The starting design is a 126-residue nanobody modelled against a BON domain-containing protein. All structures here are predicted, and every reported effect rests on a computed assessment of the interface rather than on an experiment.

Target sequence: MVFKAATFHGTELYLESEQARRSALESAVANALAVAGGIDASDVTVTAAGQEIRLDGSVATLQEVRRATAVAESIRGVRLVRNRIVVG

Starting design: QVQLVESGGGLVQAGGSLRLSCAASGRTDSIWYMGWFRQAPGKEREIVGAIDWIDGSTYYADSVRGRVTISRDYAQNTVYLQMNSLKPEDTAVYYCAATTFYVGRGGYLPEAYDYWGQGTQVTVSS

Predicted complex (target, then binder):
Amino acid sequence: MVFKAATFHGTELYLESEQARRSALESAVANALAVAGGIDASDVTVTAAGQEIRLDGSVATLQEVRRATAVAESIRGVRLVRNRIVVG
Amino acid sequence: QVQLVESGGGLVQAGGSLRLSCAASGRTDSIWYMGWFRQAPGKEREIVGAIDWIDGSTYYADSVRGRVTISRDYAQNTVYLQMNSLKPEDTAVYYCAATTFYVGRGGYLPEAYDYWGQGTQVTVSS
């Protein structure tokens, strides 16, 4: 484990730390969507870039498209949701 | 792939009215929001209001609430900004913007919009 000696490997720790933060945000949003009422999110893909969440995939209704954004917006750390989910 | 062309800016006296237009062309069938932003000298670009292109719902910044109305001509892919009771502090370059994403509350953020017009100057004299 090299995290305590980060000065020499600061760039590597920075990159790993950012990936971990992105993965945590993606997971939090994906989990919230999986348990949310009013939407079947089984075909929804969540991608994070910084504090921005992108939603892709498909749902059955327009109301579910809007519901997906509302759920993602409720997650701490999300600043902007870009929802490209199609109704299909 | 969406192009936006604004018109209607100009000089108007305080208390007056002005209507801005924004015509969209290109892949307009993918537009989800159209909005109006403004930028005064030395200030950041700020939301004036937006319209959800699908259901027609409108949203307005507190600073203009009650004085502006956004409407659309869906058949001509045109959005309008009617501004009434204009004040000198409304002086700014006004920009039309569009996005193909559903962005919810993010619709008041400039970074949510991918397509921008060139801007039209509105000057309100005292």
């Amino acid at each position: 484990m090299v995290f305590k000696a980060a000065t020499f490997h600061g760039t590597e720790l920075y990159l790993e730390s950012e990936q971990a933060r992105r993965s945590a945000l993606e997971s939090a949003v994906a989990n919230a969507l999986a348990v949310a009422g009013g939407i079947d999110a089984s075909d929804v893909t969540v991608t994070a870039a910084g504090q921005e969440i992108r939603l892709d995939g498909s749902v059955a209704t327009l109301q579910e498209v809007r519901r997906a954004t509302a759920v993602a917006e409720s997650i701490r750390g999300v600043r902007l949701v870009r929802n490209r989910i199609v109704v299909g | 792939q969406v192009q936006l062309v604004e018109s209607g800016g100009g000089l108007v006296q305080a208390g007056g009215s002005l209507r801005l237009s924004c015509a969209a062309s290109g892949r307009t069938d993918s537009i989800w929001y159209m909005g109006w932003f403004r930028q005064a000298p030395g200030k950041e670009r700020e939301i004036v209001g937006a319209i959800d292109w699908i259901d027609g719902s409108t949203y307005y910044a507190d600073s203009v609430r009650g004085r502006v109305t956004i409407s659309r001509d869906y058949a001509q892919n045109t959005v309008y900004l009617q501004m009434n009771s204009l004040k000198p502090e409304d002086t700014a370059v006004y920009y039309c913007a569009a996005t193909t994403f559903y962005v919810g509350r993010g619709g008041y953020l400039p970074e949510a919009y991918d397509y921008w017009g060139q801007g039209t100057q509105v000057t309100v004299s005292s």

Residues are numbered sequentially along each chain, not by an antibody scheme. The nanobody sits across a target helix and the neighbouring strand and loops, a surface rich in arginine. On the helix, W32 of CDR1 rests against target L62 and V65, while D52 and D55 of CDR2 both form salt bridges with target R66.

CDR3 supplies the rest. Its F101 lies against target R82, N83 and R84, and Y102 against R66, T69 and N83. Binder R105 pairs with target E73, and binder E111 and D114 with target R79 and R82 respectively. Binder L109 and A112 lean on target L80.

## Mutant 1: G104D and E111D

Both mutations put aspartate into CDR3. G104 only grazes target T69 and E73, while E111 forms a salt bridge with R79 and a backbone hydrogen bond to R82. The mutant ranks far lower than the start and has no reliable pose. An acid near E73 may be repelled, or the shorter D111 may fall short of R79; the two cannot be separated here.

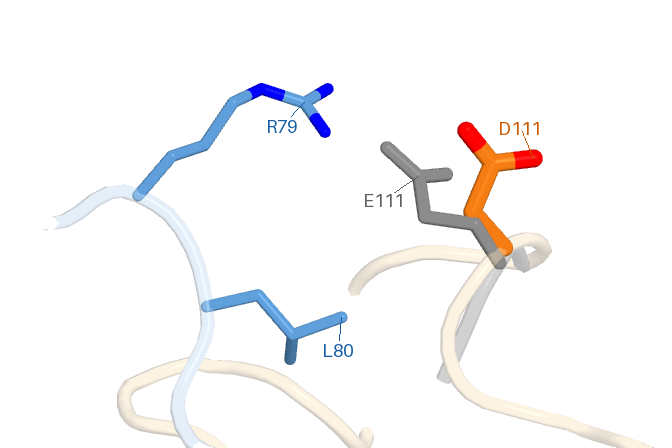
E111D, laid onto the earlier design's pose near target R79 and L80, with the old side chain gray, the new one orange and target residues blue. Each close-up shows one of several predicted models, with close polar atoms joined by dashes; some don't hold up in repeat predictions, and the text doesn't count them.

## Mutant 2: D52E and V103I

Each mutation adds one carbon. D52 pairs with target R66, and V103 brushes T69, E73, L80 and V81. This mutant ranks higher and becomes the best design so far, carrying both mutations forward. E52 keeps the salt bridge, I103 still makes only light contact, and binder F101 now also reaches target R54. The longer acid may meet R66 more comfortably, but neither mutation can take the credit alone.

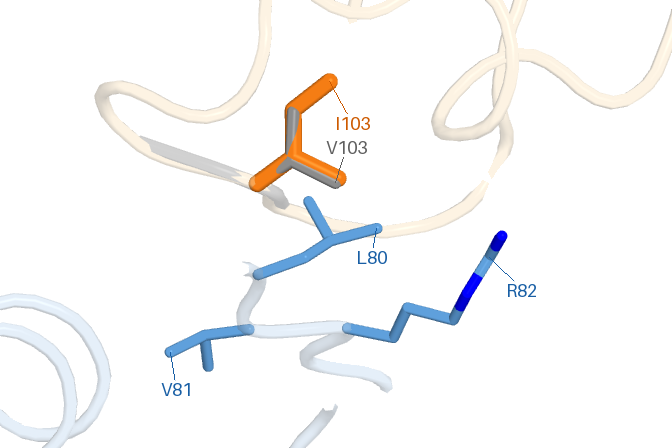
V103I beside target L80, V81 and R82.

## Mutant 3: F101Y and Y102S

F101, which lies against target R54, R82, N83 and R84, gains a hydroxyl. Y102, which rests on R66, T69 and N83 and shares a backbone hydrogen bond with N83, loses its ring. The pair ranks far lower than the best design so far. No dependable pose emerges, so lost packing at 102 is a plausible but unconfirmed cause.

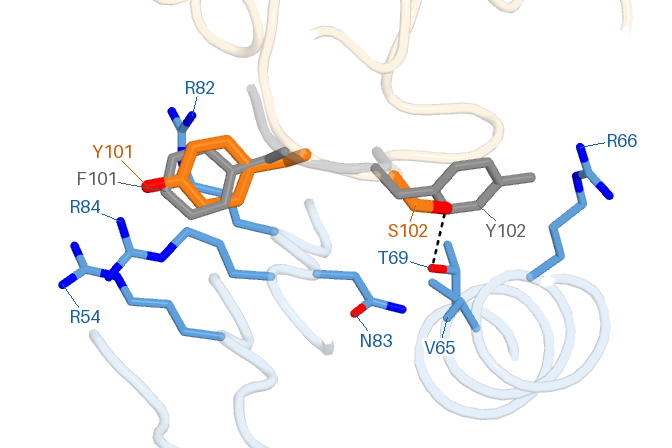
F101Y and Y102S among target R54, R66, T69, R82, N83 and R84.

## Mutant 4: D55G

Glycine replaces D55, one of the two CDR2 acids paired with target R66. The design drops far down the ranking. G55 makes no stable contact with the target, which suggests that E52 alone is not enough for R66. Glycine may also loosen the loop.

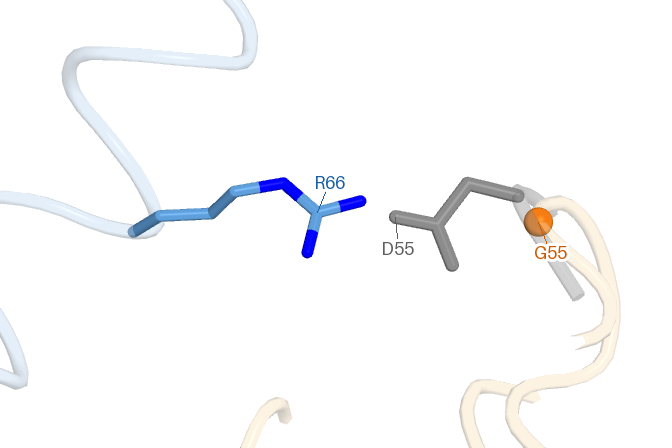
D55G next to target R66.

## Mutant 5: W32Y and F101M

W32 covers the hydrophobic L62 and V65 on the target helix, and F101 lies against R54 and R82 to R84. With a smaller ring at 32 and a flexible chain at 101, the mutant ranks much lower. It cannot be placed with confidence. Both mutations give up flat packing surface, though their shares of the loss are unknown.

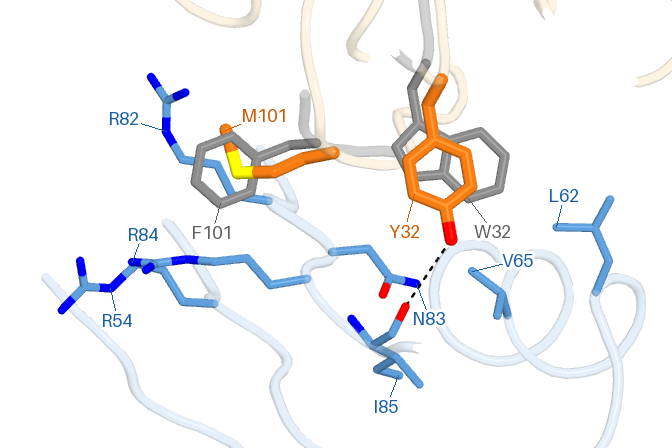
W32Y and F101M with target L62, V65, R54, R82, N83 and R84.

## Mutant 6: T100D

This mutation puts an acid in place of CDR3 T100, which only skims target R84. The ranking is essentially unchanged, and T100 stays. D100 does form a salt bridge with R84. A charge pair at the rim of an interface may gain little over the contacts both partners already make with water.

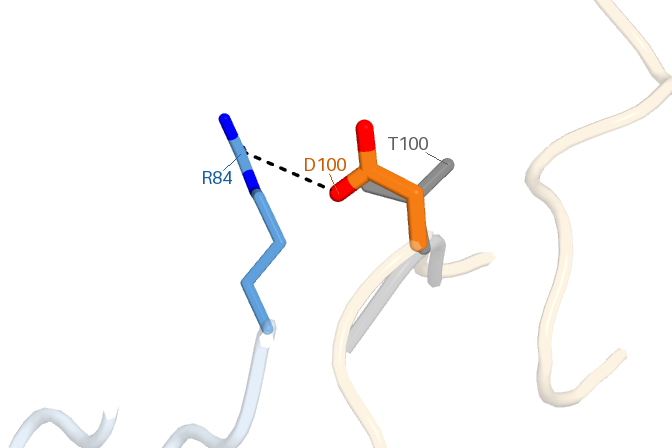
T100D beside target R84.

## Mutant 7: Y102F and E111M

Y102, nestled against target R66, T69 and N83, loses its hydroxyl, and E111, the partner of R79, loses its charge. This combination ranks far lower. F102 keeps the tyrosine's contacts. M111 keeps the backbone hydrogen bond to R82 but trades the salt bridge for packing against L80. That lost charge pair is the likelier cause, although the hydroxyl may matter too.

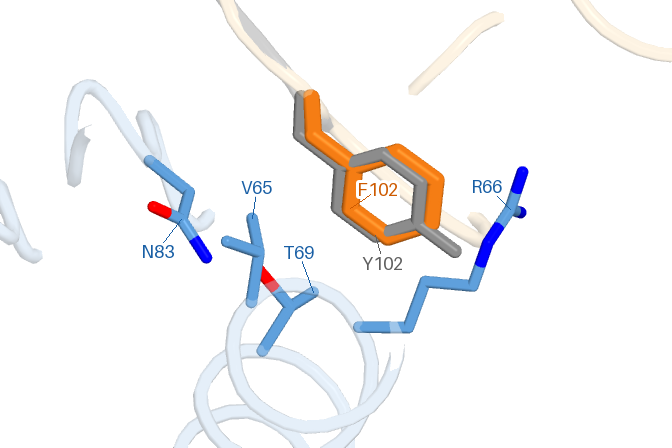
Y102F among target V65, R66, T69 and N83.

## Mutant 8: Y102S

Here serine replaces Y102 with no other change, removing the ring that meets target R66, T69 and N83. The result ranks far lower, with no trustworthy pose. Y102S is therefore enough to account for the fall of mutant 3. Serine could still offer the backbone hydrogen bond to N83, so the ring's packing is probably what is missed.

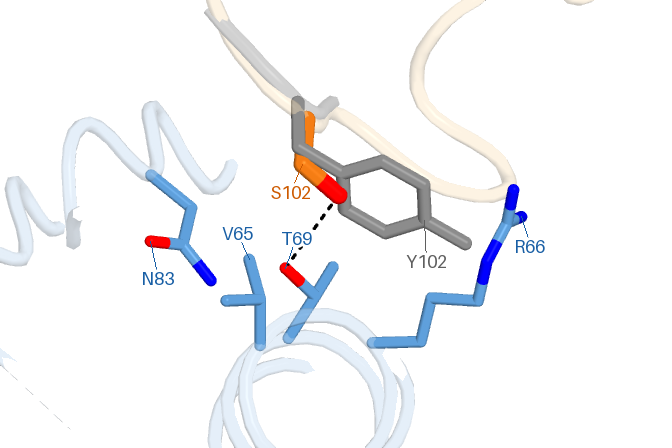
Y102S near target V65, R66, T69 and N83.

## Mutant 9: L109F

CDR3 L109 sits against target R79 and L80. With phenylalanine there, the design ranks lower. F109 only grazes R79 and no longer rests on L80. The larger, rigid ring seems unable to settle where the branched leucine fits, so more hydrophobic bulk yields less contact.

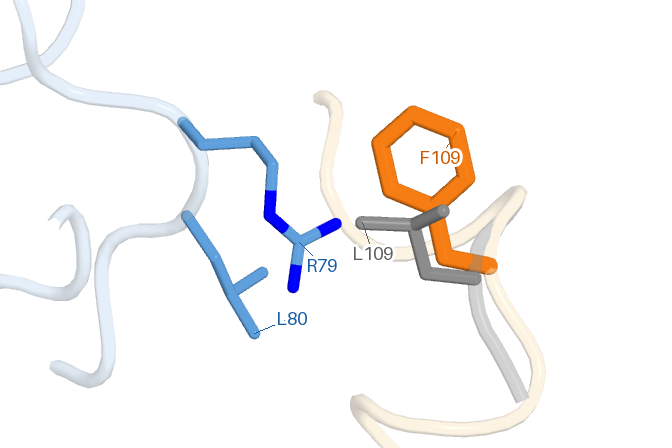
L109F beside target R79 and L80.

## Mutant 10: E52D and D55N

Both binder partners of target R66 change: E52 returns to aspartate, and D55 becomes its neutral amide. The mutant ranks much lower, and its pose is uncertain. Asparagine can hydrogen-bond but cannot form a salt bridge, so the loss would fit with D55G. Shortening residue 52 may also contribute.

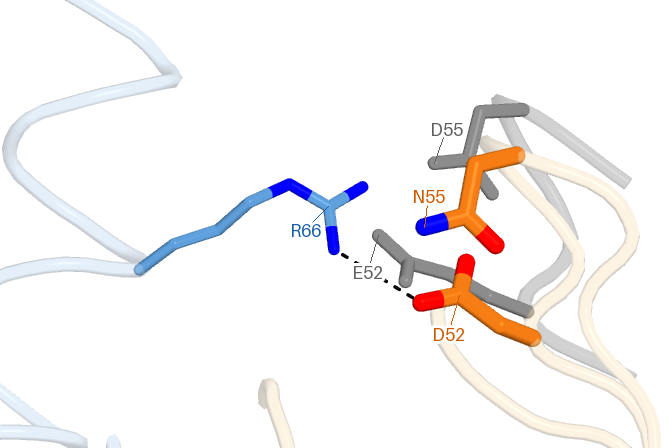
E52D and D55N around target R66.

## Mutant 11: E52P

Proline replaces E52, which pairs with target R66. This design lands far lower in the ranking. P52 has no lasting target contact, and binder F101 loses its contact with target R54. The missing charge is a likely cause, though proline could also distort CDR2.

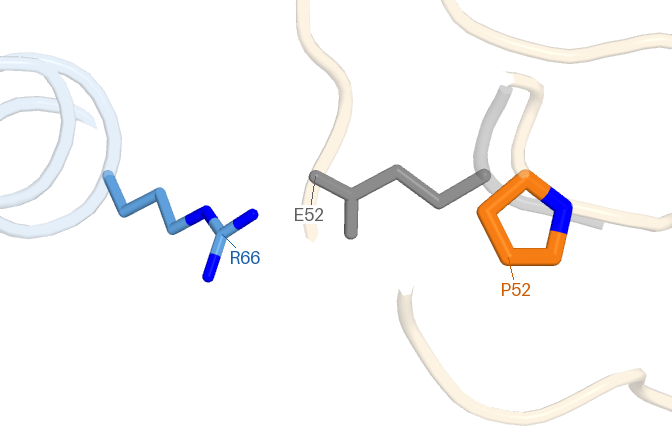
E52P next to target R66.

## Mutant 12: F101L

Leucine keeps position 101 hydrophobic but removes the ring lying against target R54, R82, N83 and R84. The mutant ranks far lower and finds no convincing pose. A flat aromatic face suits the long chains and flat charged ends of arginines, and leucine is probably a poor substitute. The methionine in mutant 5 may have had the same shortcoming.

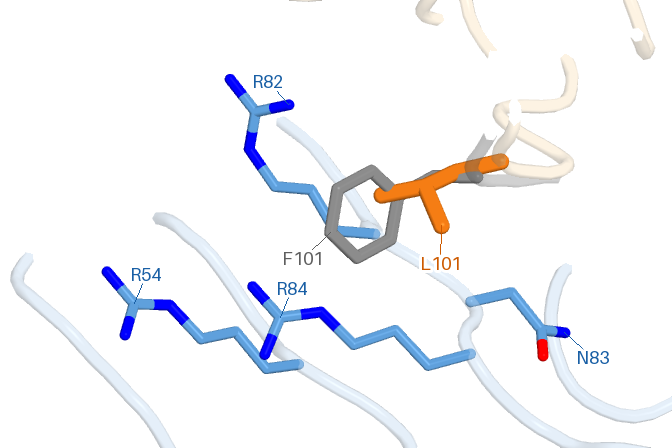
F101L among target R54, R82, N83 and R84.

## Mutant 13: I54L

I54 lies between the two CDR2 acids and has no consistent contact with the target. Swapping it for its isomer leucine ranks lower. L54 makes no consistent contact either, so the contacts do not explain the result. An effect on loop shape is one possibility.

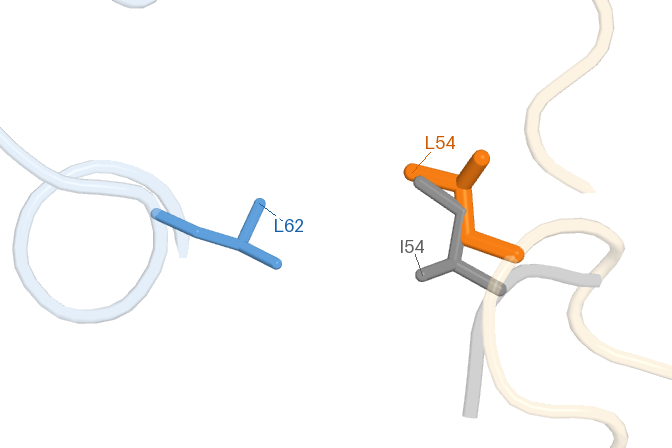
I54L near target L62.

## Mutant 14: Y102D

This mutation puts an acid where Y102 rests on target R66, T69 and N83. It ranks far lower, leaving no reliable pose. Although R66 is positively charged, a short acid apparently cannot replace a ring here. Aspartate offers little packing surface and is costly to shield from water.

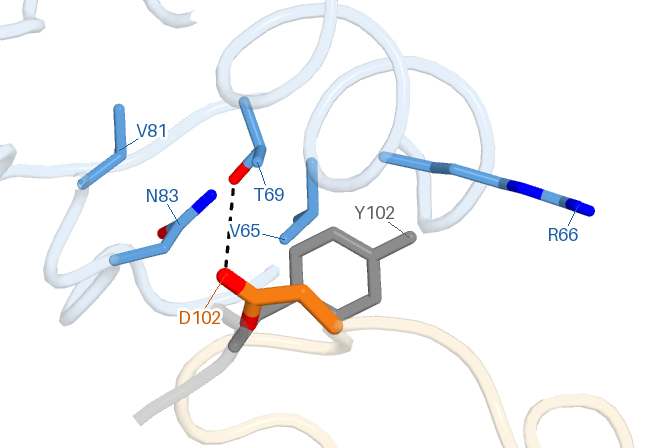
Y102D among target V65, R66, T69, V81 and N83.

## Mutant 15: E52D and A112G

E52, paired with target R66, is shortened, and A112 loses the methyl group that touches L80. Together they rank much lower, and the predicted placement is unreliable. The starting design did have a pose with D52, which casts some suspicion on lost packing or added flexibility at 112, but neither mutation is isolated.

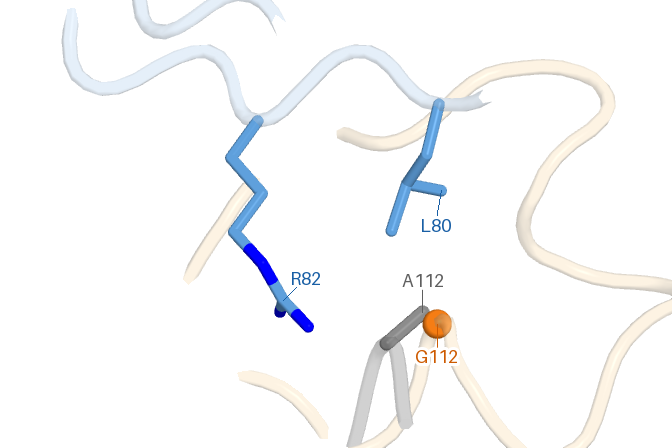
A112G near target L80 and R82.

## Mutant 16: E52S

Serine, small and uncharged, takes the place of E52 opposite target R66. The design ranks far lower. As with proline, position 52 loses stable contact with the target, and binder F101 parts from target R54. Serine lacks proline's backbone restrictions, so the missing acid is the simplest explanation for both results.

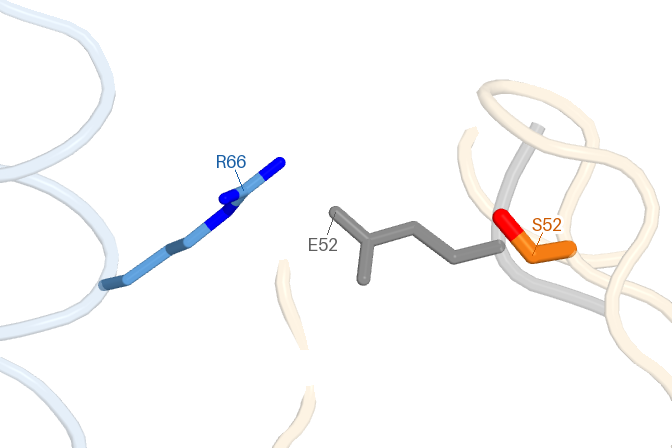
E52S next to target R66.

## Mutant 17: Y102H

Histidine brings a smaller ring, containing nitrogen, to the place where Y102 meets target R66, T69 and N83. The mutant ranks higher and takes over as the best design so far. H102 keeps all three packing contacts and the backbone hydrogen bond with N83, and it adds a hydrogen bond to T69. It seems to supply the ring that serine and aspartate lack, along with a well-placed polar atom.

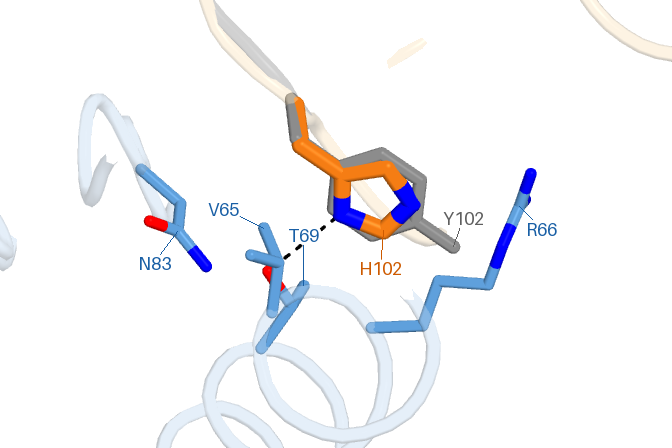
Y102H among target V65, R66, T69 and N83.

## Mutant 18: I103T

In the H102 design, I103 lightly touches target T69, V81 and R82. Threonine, similarly branched but bearing a hydroxyl, ranks higher and is carried forward. T103 hydrogen-bonds to the backbone of V81, and binder R105 gains a hydrogen bond to the backbone of target V78. The exposed edge of the target strand probably gains more from a polar partner than from loose hydrophobic contact.

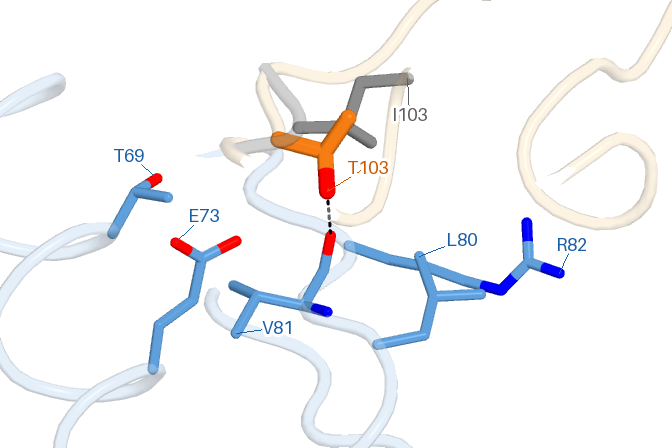
I103T near target T69, E73, L80, V81 and R82.

## Mutant 19: H102D and G106V

Aspartate replaces H102, with its ring packing and hydrogen bond to target T69, and valine replaces G106, which just brushes E73 and L80. The mutant ranks far lower and has no dependable pose. Aspartate at 102 was already damaging alone in mutant 14, so it could explain this. The effect of G106V remains unknown.

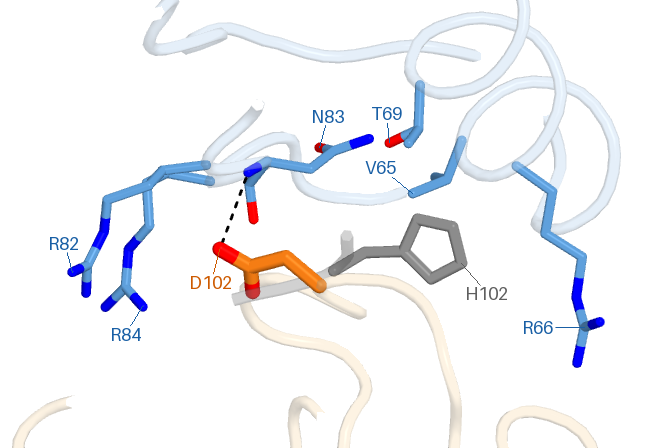
H102D among target V65, R66, T69, R82, N83 and R84.

## What this target wants

The best design overall is mutant 18, which differs from the start by D52E, Y102H and V103T. It ranks far higher than the start and has a confidently predicted interface, though whether it really binds is unknown.

Final design: QVQLVESGGGLVQAGGSLRLSCAASGRTDSIWYMGWFRQAPGKEREIVGAIEWIDGSTYYADSVRGRVTISRDYAQNTVYLQMNSLKPEDTAVYYCAATTFHTGRGGYLPEAYDYWGQGTQVTVSS

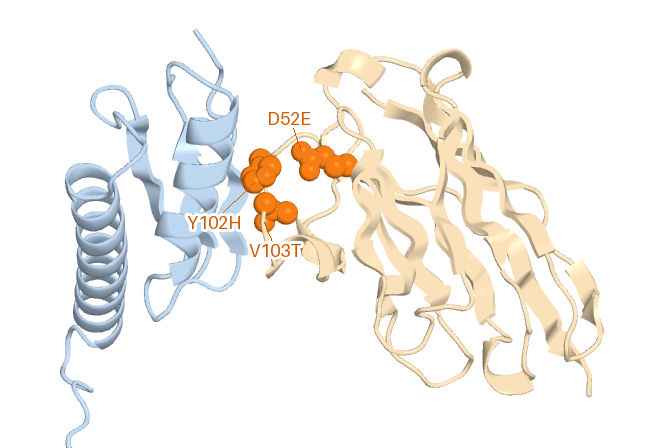
The whole final complex, with the target pale blue, the binder pale orange and the side chains that differ from the start as orange spheres.

The predictions favor acids at both binder positions 52 and 55, facing target R66. They also favor rings at the centre: phenylalanine at 101 against target R82 and R84, and histidine at 102, which both packs and hydrogen-bonds to T69. Position 103 does best with threonine, whose hydroxyl reaches the backbone of V81. Leucine is preferred over phenylalanine at 109, and isoleucine over leucine at 54.

W32 on the hydrophobic L62 and V65, and E111 opposite R79, look worth keeping, although they were only changed alongside other residues. Binder R105 and D114 pair with target E73 and R82 but were never varied.

The changes to avoid, by these predictions, are removing either acid from R66 and replacing the rings at 101 or 102 with small or aliphatic side chains. Despite the target's many arginines, extra negative charge is no general recipe: it makes little difference at 100 and ranks far lower in place of the ring at 102.